# Designing a minibinder against an Alteromonadales plasmid stabilization protein

The target is a plasmid stabilization system protein from Alteromonadales.

Target sequence: MTTIEYSIKVTPVFKLCLKKLDAFLIRKFNHNVANEAKRAIKSKVKSQLSGNPYSAPHSDRLLELGLTEYRQLLVDSHNVVLYRVEESTKTVILLLVFDSRQDLKKLLFEVNLLV

Starting binder: SKNKDLQIIFAIALFKGDEEFIKEFIDEVGKNDISEEEKEELEEEFLSLIEEDNYPKIIDFMERFTYEF

Folding the sequences together gives this model.
């Protein structure tokens, strides 16, 4: 007996975010930390979302914006993946990935999203 | 958790506050089989969506192309 497996796809933004995360971790720490983070993200996404894509909670802030289909996966203590499920094609679409140690609050303040 | 929600909001803000990030995003989109004219039109469409703060359409635009993970 086999379980239903969802395919995993990524967006151009996700690819760019992952490149930015890699560069950030190399600069702040080293290549080993960056490689471990990338491996953890891929492993967690495949192990959890391929078989159980509805297991992660919705994004509270995106719900407030009326975006009800988006969920966030906590990969480890630092990395968060934003995704949604396209049930009609059995596909998980990875939209964004960020590390909590990135200085994103400065950018959000500059664009006035937290007012 | 509110910290994780802030990270997602920061991602959206990065698009609005970082012209270089927007250009890198459009360059990544341009790796699909589209002309330079189509790429320019997509950039103009995206910037318009950002200016009007249409978050659902911004996210829809970001999902227009997908790749195997």
């Amino acid at each position: 007996m086999t379980t239903i497996e969802y395919s995993i796809k990524v967006t151009p933004v996700f690819k760019l975010c992952l490149k930015k995360l890699d560069a950030f971790l190399i600069r702040k720490f080293n290549h080993n930390v960056a490689n471990e983070a990338k491996r953890a993200i891929k492993s967690k996404v495949k192990s959890q979302l391929s078989g159980n894509p509805y297991s992660a909670p919705h994004s509270d802030r995106l719900l407030e914006l009326g975006l009800t289909e988006y969920r966030q996966l906590l990969v480890d203590s630092h990395n968060v993946v934003l995704y949604r499920v396209e049930e009609s094609t059995k596909t998980v679409i990875l939209l964004l990935v960020f590390d909590s140690r990135q200085d994103l609050k400065k950018l959000l303040f500059e664009v006035n999203l937290l007012v | 958790s509110k910290n994780k929600d802030l990270q997602i909001i920061f991602a959206i803000a990065l698009f609005k506050g970082d012209e270089e990030f927007i250009k890198e995003f459009i360059d990544e989109v341009g790796k699909n089989d589209i002309s330079e004219e189509e790429k320019e039109e997509l950039e103009e469409e995206f910037l318009s969506l950002i200016e009007e703060d249409n978050y659902p359409k911004i996210i829809d635009f970001m999902e227009r192309f997908t790749y195997e993970f």

Everything said here about structures and binding comes from computational prediction, not measurement.

1. The first design carried S1V, at the binder's N-terminal tip, where serine had no lasting contact with the target. It scored level with the starting binder, which remained the incumbent. Valine found no partner either, and although the binder shifted in the model, the move brought no clear advantage.

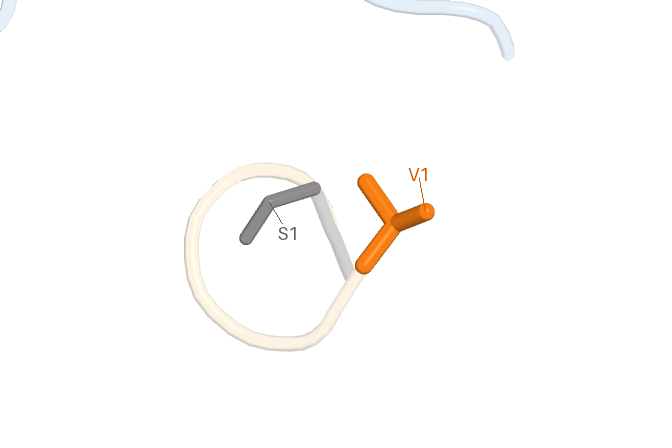
S1V, with the old side chain in gray and the new one in orange; target residues, blue in these close-ups, are too distant to appear. Here and below, any dashes link polar atoms that lie close in one sampled model; the text counts only contacts that most of the models share.

2. A11Q+F69Y changed both helix 1 and the C-terminal tail. A11 had rested against target L96 and F98, while F69 sat among target I8, V10, F14, K42, V45 and L94. The design scored above the incumbent and replaced it. Y69 kept those neighbors and a backbone hydrogen bond to target I8, Q11 only grazed target L96, and binder Q7 gained contacts with target F98 and S100. Neither mutation can be credited alone.

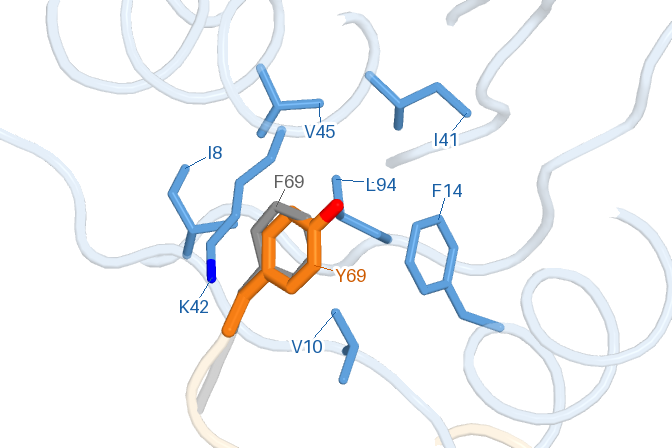
F69Y among target I8, V10, F14, I41, K42, V45 and L94.

3. E28P altered a helix 2 glutamate that lay against target P12 and formed a salt bridge with target K15. It scored far below the incumbent, and the complex could no longer be modelled reliably. Proline removes the charge and lacks the backbone NH that a helix needs, so it probably harmed both the contact and the helix.

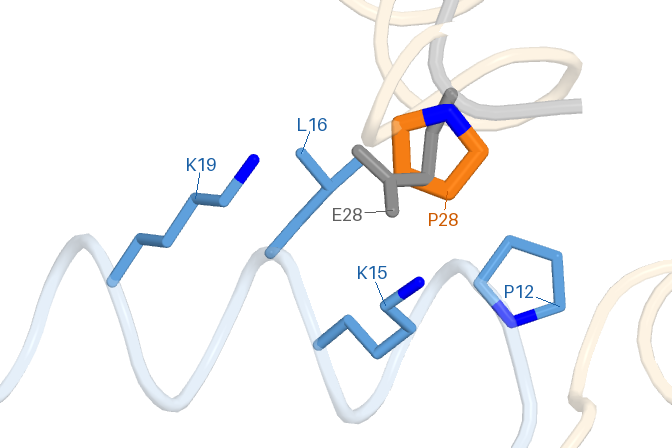
E28P overlaid on the earlier pose, near target P12, K15, L16 and K19.

4. Y67S replaced a tail tyrosine that spread across target V10, T11, P12 and K15 while hydrogen bonding to V10, backbone to backbone. The result fell far below the incumbent, with no trustworthy placement of the binder. Serine can make the same backbone bond, so the missing ring is the likelier cause.

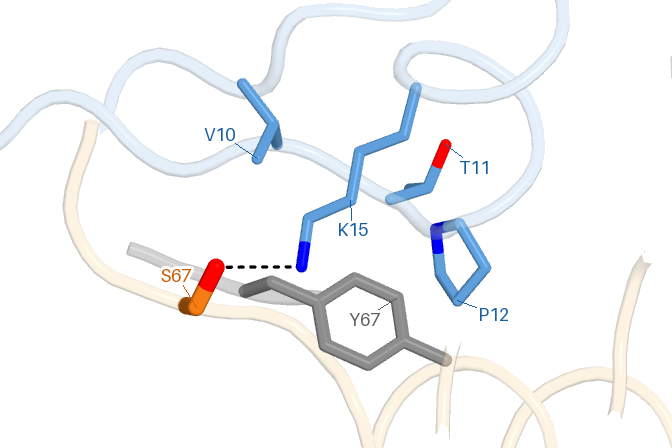
Y67S beside target V10, T11, P12 and K15.

5. Next came E68Y, at a tail glutamate that formed a salt bridge with target K9. This design scored far below the incumbent, and its docking was uncertain. Tyrosine offers the lysine no negative charge, which may have loosened the tail from the target's strand.

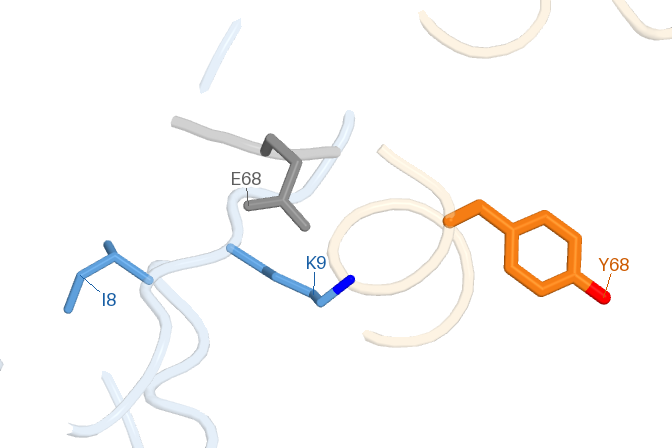
E68Y overlaid on the earlier pose, near target I8 and K9.

6. T66V swapped a hydroxyl for a methyl group in a tail residue that leaned on target K9. It scored far below the incumbent and yielded no dependable complex. The two side chains are nearly the same shape, so the hydroxyl may matter, but the known contacts do not explain so large a drop.

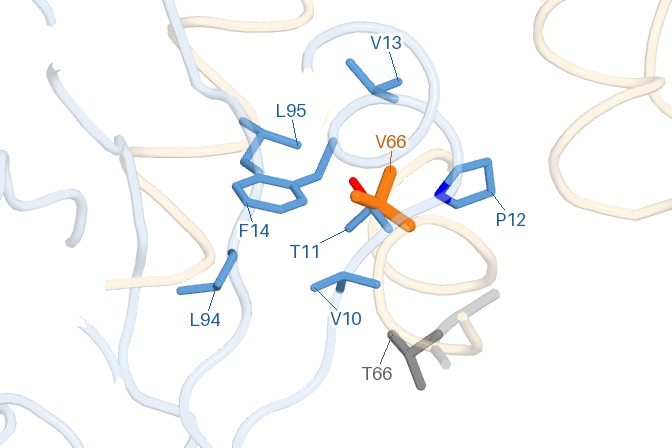
T66V overlaid on the earlier pose, near target V10, T11, P12, V13, F14, L94 and L95.

7. I59M+E63I changed two residues on helix 4. I59 had touched target Y70 and L95, while E63 lay against target T11 and I93, hydrogen bonded to Y70 and formed a salt bridge with R84. The pair scored far below the incumbent, leaving the binder's position unresolved. Isoleucine can make neither of the glutamate's polar interactions, a plausible cause, though the methionine may share the blame.

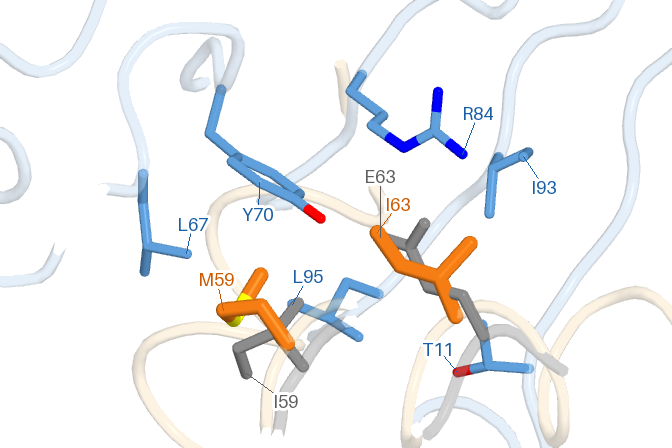
I59M+E63I overlaid on the earlier pose, near target T11, L67, Y70, R84, I93 and L95.

8. E68Q returned to the glutamate paired with target K9, this time substituting its neutral amide. The design scored far below the incumbent, again without a reliable pose. Since glutamine preserves the size and much of the polarity, the lost charge is the simplest explanation for both this result and E68Y.

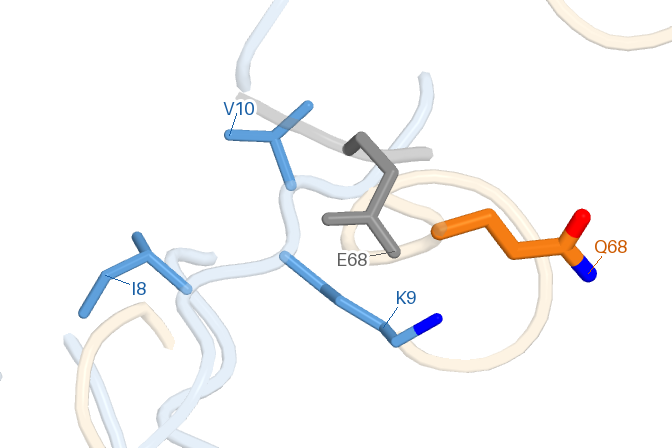
E68Q overlaid on the earlier pose, near target I8, K9 and V10.

9. L6D put an acid on helix 1, where leucine had made no consistent contact with the target. It scored above the incumbent and was carried forward. D6 formed a salt bridge with target R61, and neighboring binder D5 gained contacts with target S59 and the backbone of D60. The new charge pair probably helped seat this end of the helix, even with D5 now close to the like-charged D60.

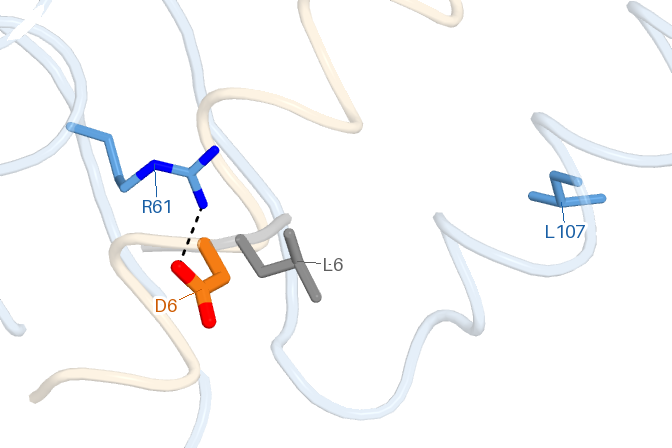
L6D with target R61 and L107.

10. Q11M changed a helix 1 glutamine that by now lay against target C17 and L96. The design scored about even with the incumbent, so glutamine stayed. M11 kept L96 and traded C17 for target V13, while binder K4 and D5 lost hydrogen bonds. Methionine might seem better suited to these nonpolar neighbors, but any local gain may have been offset by those losses.

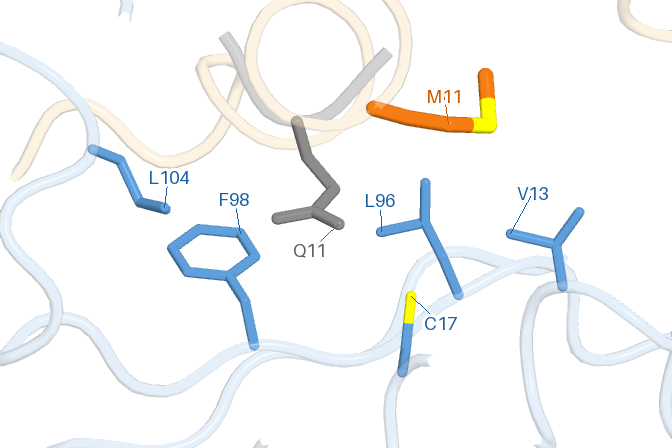
Q11M among target V13, C17, L96, F98 and L104.

11. D5Q replaced a helix 1 aspartate that hydrogen bonded to target S59 and the backbone of D60 and R61, touched Q72, and sat near D60's negative charge. It scored below the incumbent. Q5 still touched D60 and Q72 but made none of the hydrogen bonds, and binder Q7 lost its hold on target S100. The short carboxylate's fit to this loop apparently outweighed any repulsion.

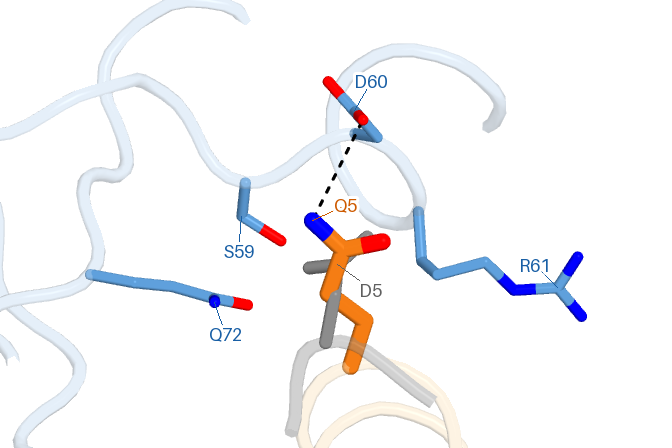
D5Q with target S59, D60, R61 and Q72.

12. Y67L tried an aliphatic side chain in place of the ring covering target V10, T11, P12 and K15. It scored far below the incumbent. L67 kept the backbone bond to V10, but its packing shrank to K15 alone. Together with Y67S, this suggests that the site needs a broad, flat side chain, and that hydrophobicity is not enough.

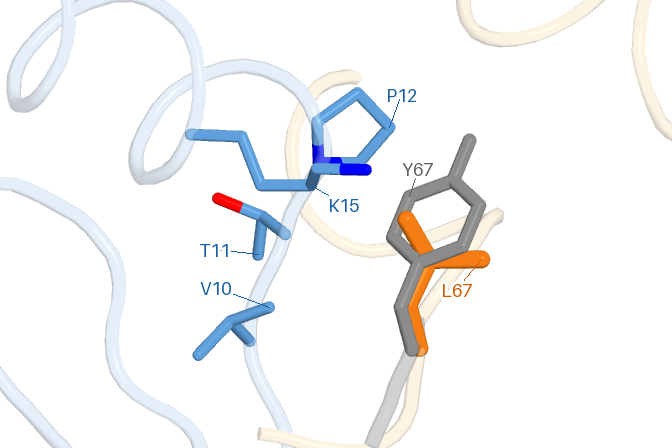
Y67L beside target V10, T11, P12 and K15.

13. I8V+I9A shortened adjacent residues on helix 1. Binder I8 had nestled among target L62, Q72, L82 and F98, and I9 had lain against target R61. The design came in below the incumbent. Neither smaller residue kept a stable contact, and binder K4 and D5 also lost interactions. The helix probably needs bulk here to reach the target, though the two mutations cannot be separated.

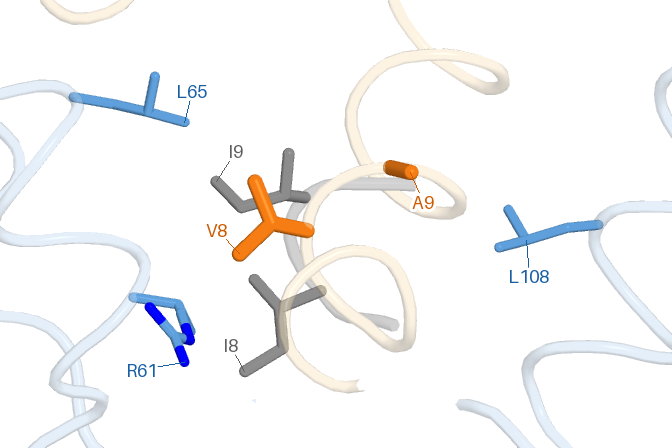
I8V+I9A, with the old binder overlaid on the new pose, near target R61, L65 and L108.

14. K4P+Y67K altered both ends of the binder. K4 had hydrogen bonded to the backbone of target S77 and touched V80 and S100, while Y67 covered target V10 through P12 and K15. This design scored below the incumbent. P4 retained only V80, and K67 kept its backbone bond but lost the ring's packing and put a positive charge near target K15. Either mutation could have hurt, and the contacts do not show why the drop was milder than with Y67S or Y67L.

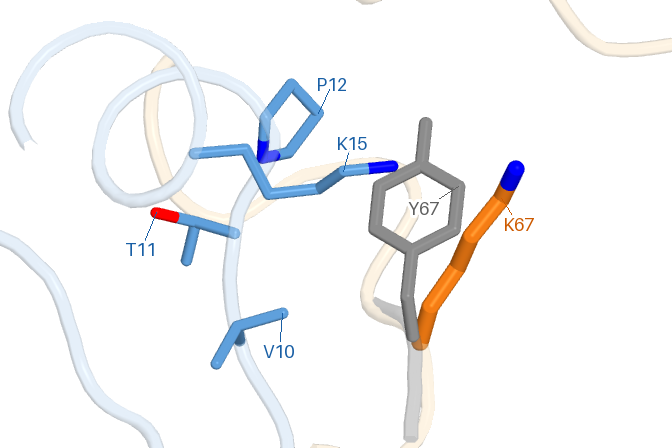
Y67K beside target V10, T11, P12 and K15.

15. D5A+I8L changed the aspartate bonded to the target's S59 loop and the isoleucine seated among target L62, Q72, L82 and F98. It scored far below the incumbent. The binder shifted, neither new residue held a contact, and binder K4 lost its partners too. Alanine cannot supply the side-chain hydrogen bonds and leucine branches differently from isoleucine, so either change might have unseated helix 1.

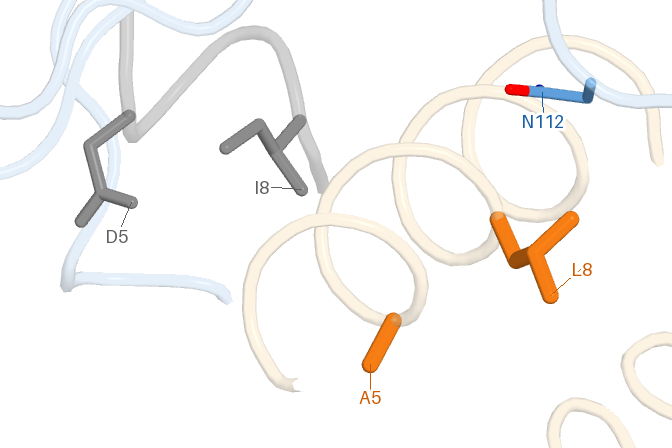
D5A+I8L, with the old binder overlaid on the new pose, near target N112.

16. S1I revisited the N-terminal serine, which now just brushed target Q72. The design scored below the incumbent. Isoleucine made no lasting contact, and binder Q7, F10 and A13 lost interactions with target Q102, K105 and L108, respectively. As with valine, a nonpolar tip gained nothing, but why this one cost something is unclear.

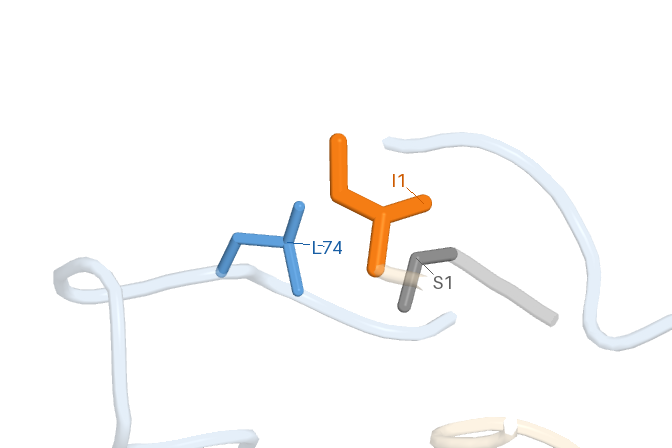
S1I near target L74.

17. E63G+F65S removed the helix 4 glutamate that engaged target Y70 and R84, along with a tail phenylalanine resting on target P12. The pair scored far below the incumbent. G63 only skimmed target T11, R84 and L95, while S65 still touched P12. Losing E63's polar interactions would fit both this result and I59M+E63I, although neither isolates it, and glycine may also have weakened the helix.

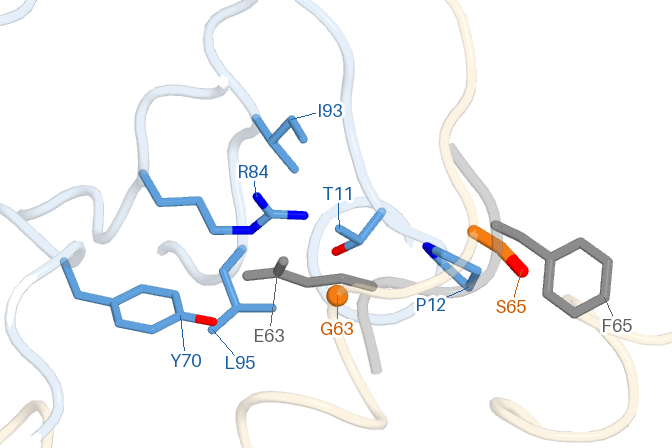
E63G+F65S with target T11, P12, Y70, R84, I93 and L95.

18. Y69W enlarged the binder's C-terminal ring, which sat among target I8, V10, F14, K42, V45 and L94. It scored above the incumbent and took its place. W69 kept those neighbors, reached target I41 as well, and made a backbone hydrogen bond to target I8 where the incumbent had one to K42. The larger indole probably filled this mostly hydrophobic pocket more completely.

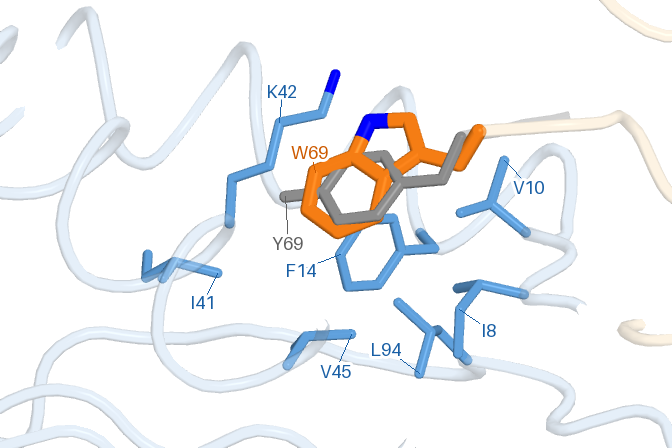
Y69W among target I8, V10, F14, I41, K42, V45 and L94.

That design was the best overall. It differed from the starting binder by L6D+A11Q+F69W, scored far above it, and had a confidently predicted interface.

Final binder: SKNKDDQIIFQIALFKGDEEFIKEFIDEVGKNDISEEEKEELEEEFLSLIEEDNYPKIIDFMERFTYEW

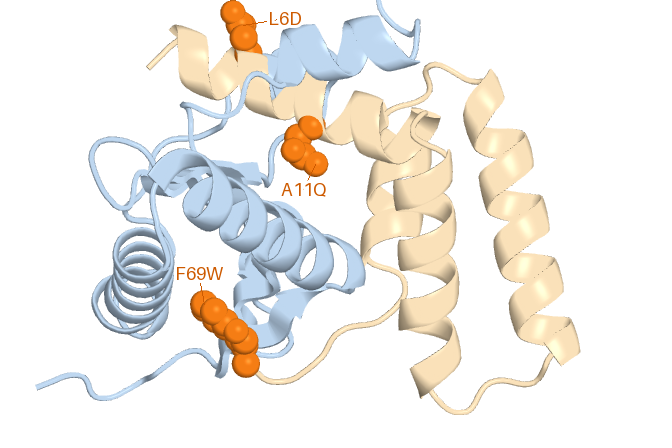
The final complex, with the target in pale blue, the binder in pale orange and the side chains that differ from the start as orange spheres.

The predictions favor a binder whose tail pairs with the target's strand at I8 and V10. That tail did best with tryptophan in the pocket at position 69 and tyrosine at 67, across target P12 and K15. It also favored threonine at 66 and glutamate at 68, although the latter's salt bridge to target K9 was not evident in the final model.

On helix 1, the models favor aspartates at 5 and 6, the first for hydrogen bonds to the target's S59 loop and the second for pairing with target R61. Binder I8, I9 and K4 appear worth keeping, on the evidence of paired mutations only, while position 11 accepted glutamine or methionine. On the other helices, the predictions support E28 facing target K15 and, less directly, E63 facing target Y70 and R84.

The changes predicted to be best avoided are removing those acids, putting proline into helix 2, replacing the ring at 67 and shortening the isoleucines on helix 1. A hydrophobic N-terminus offered no benefit, and even substitutions as mild as T66V and E68Q were poorly tolerated in the modelled tail.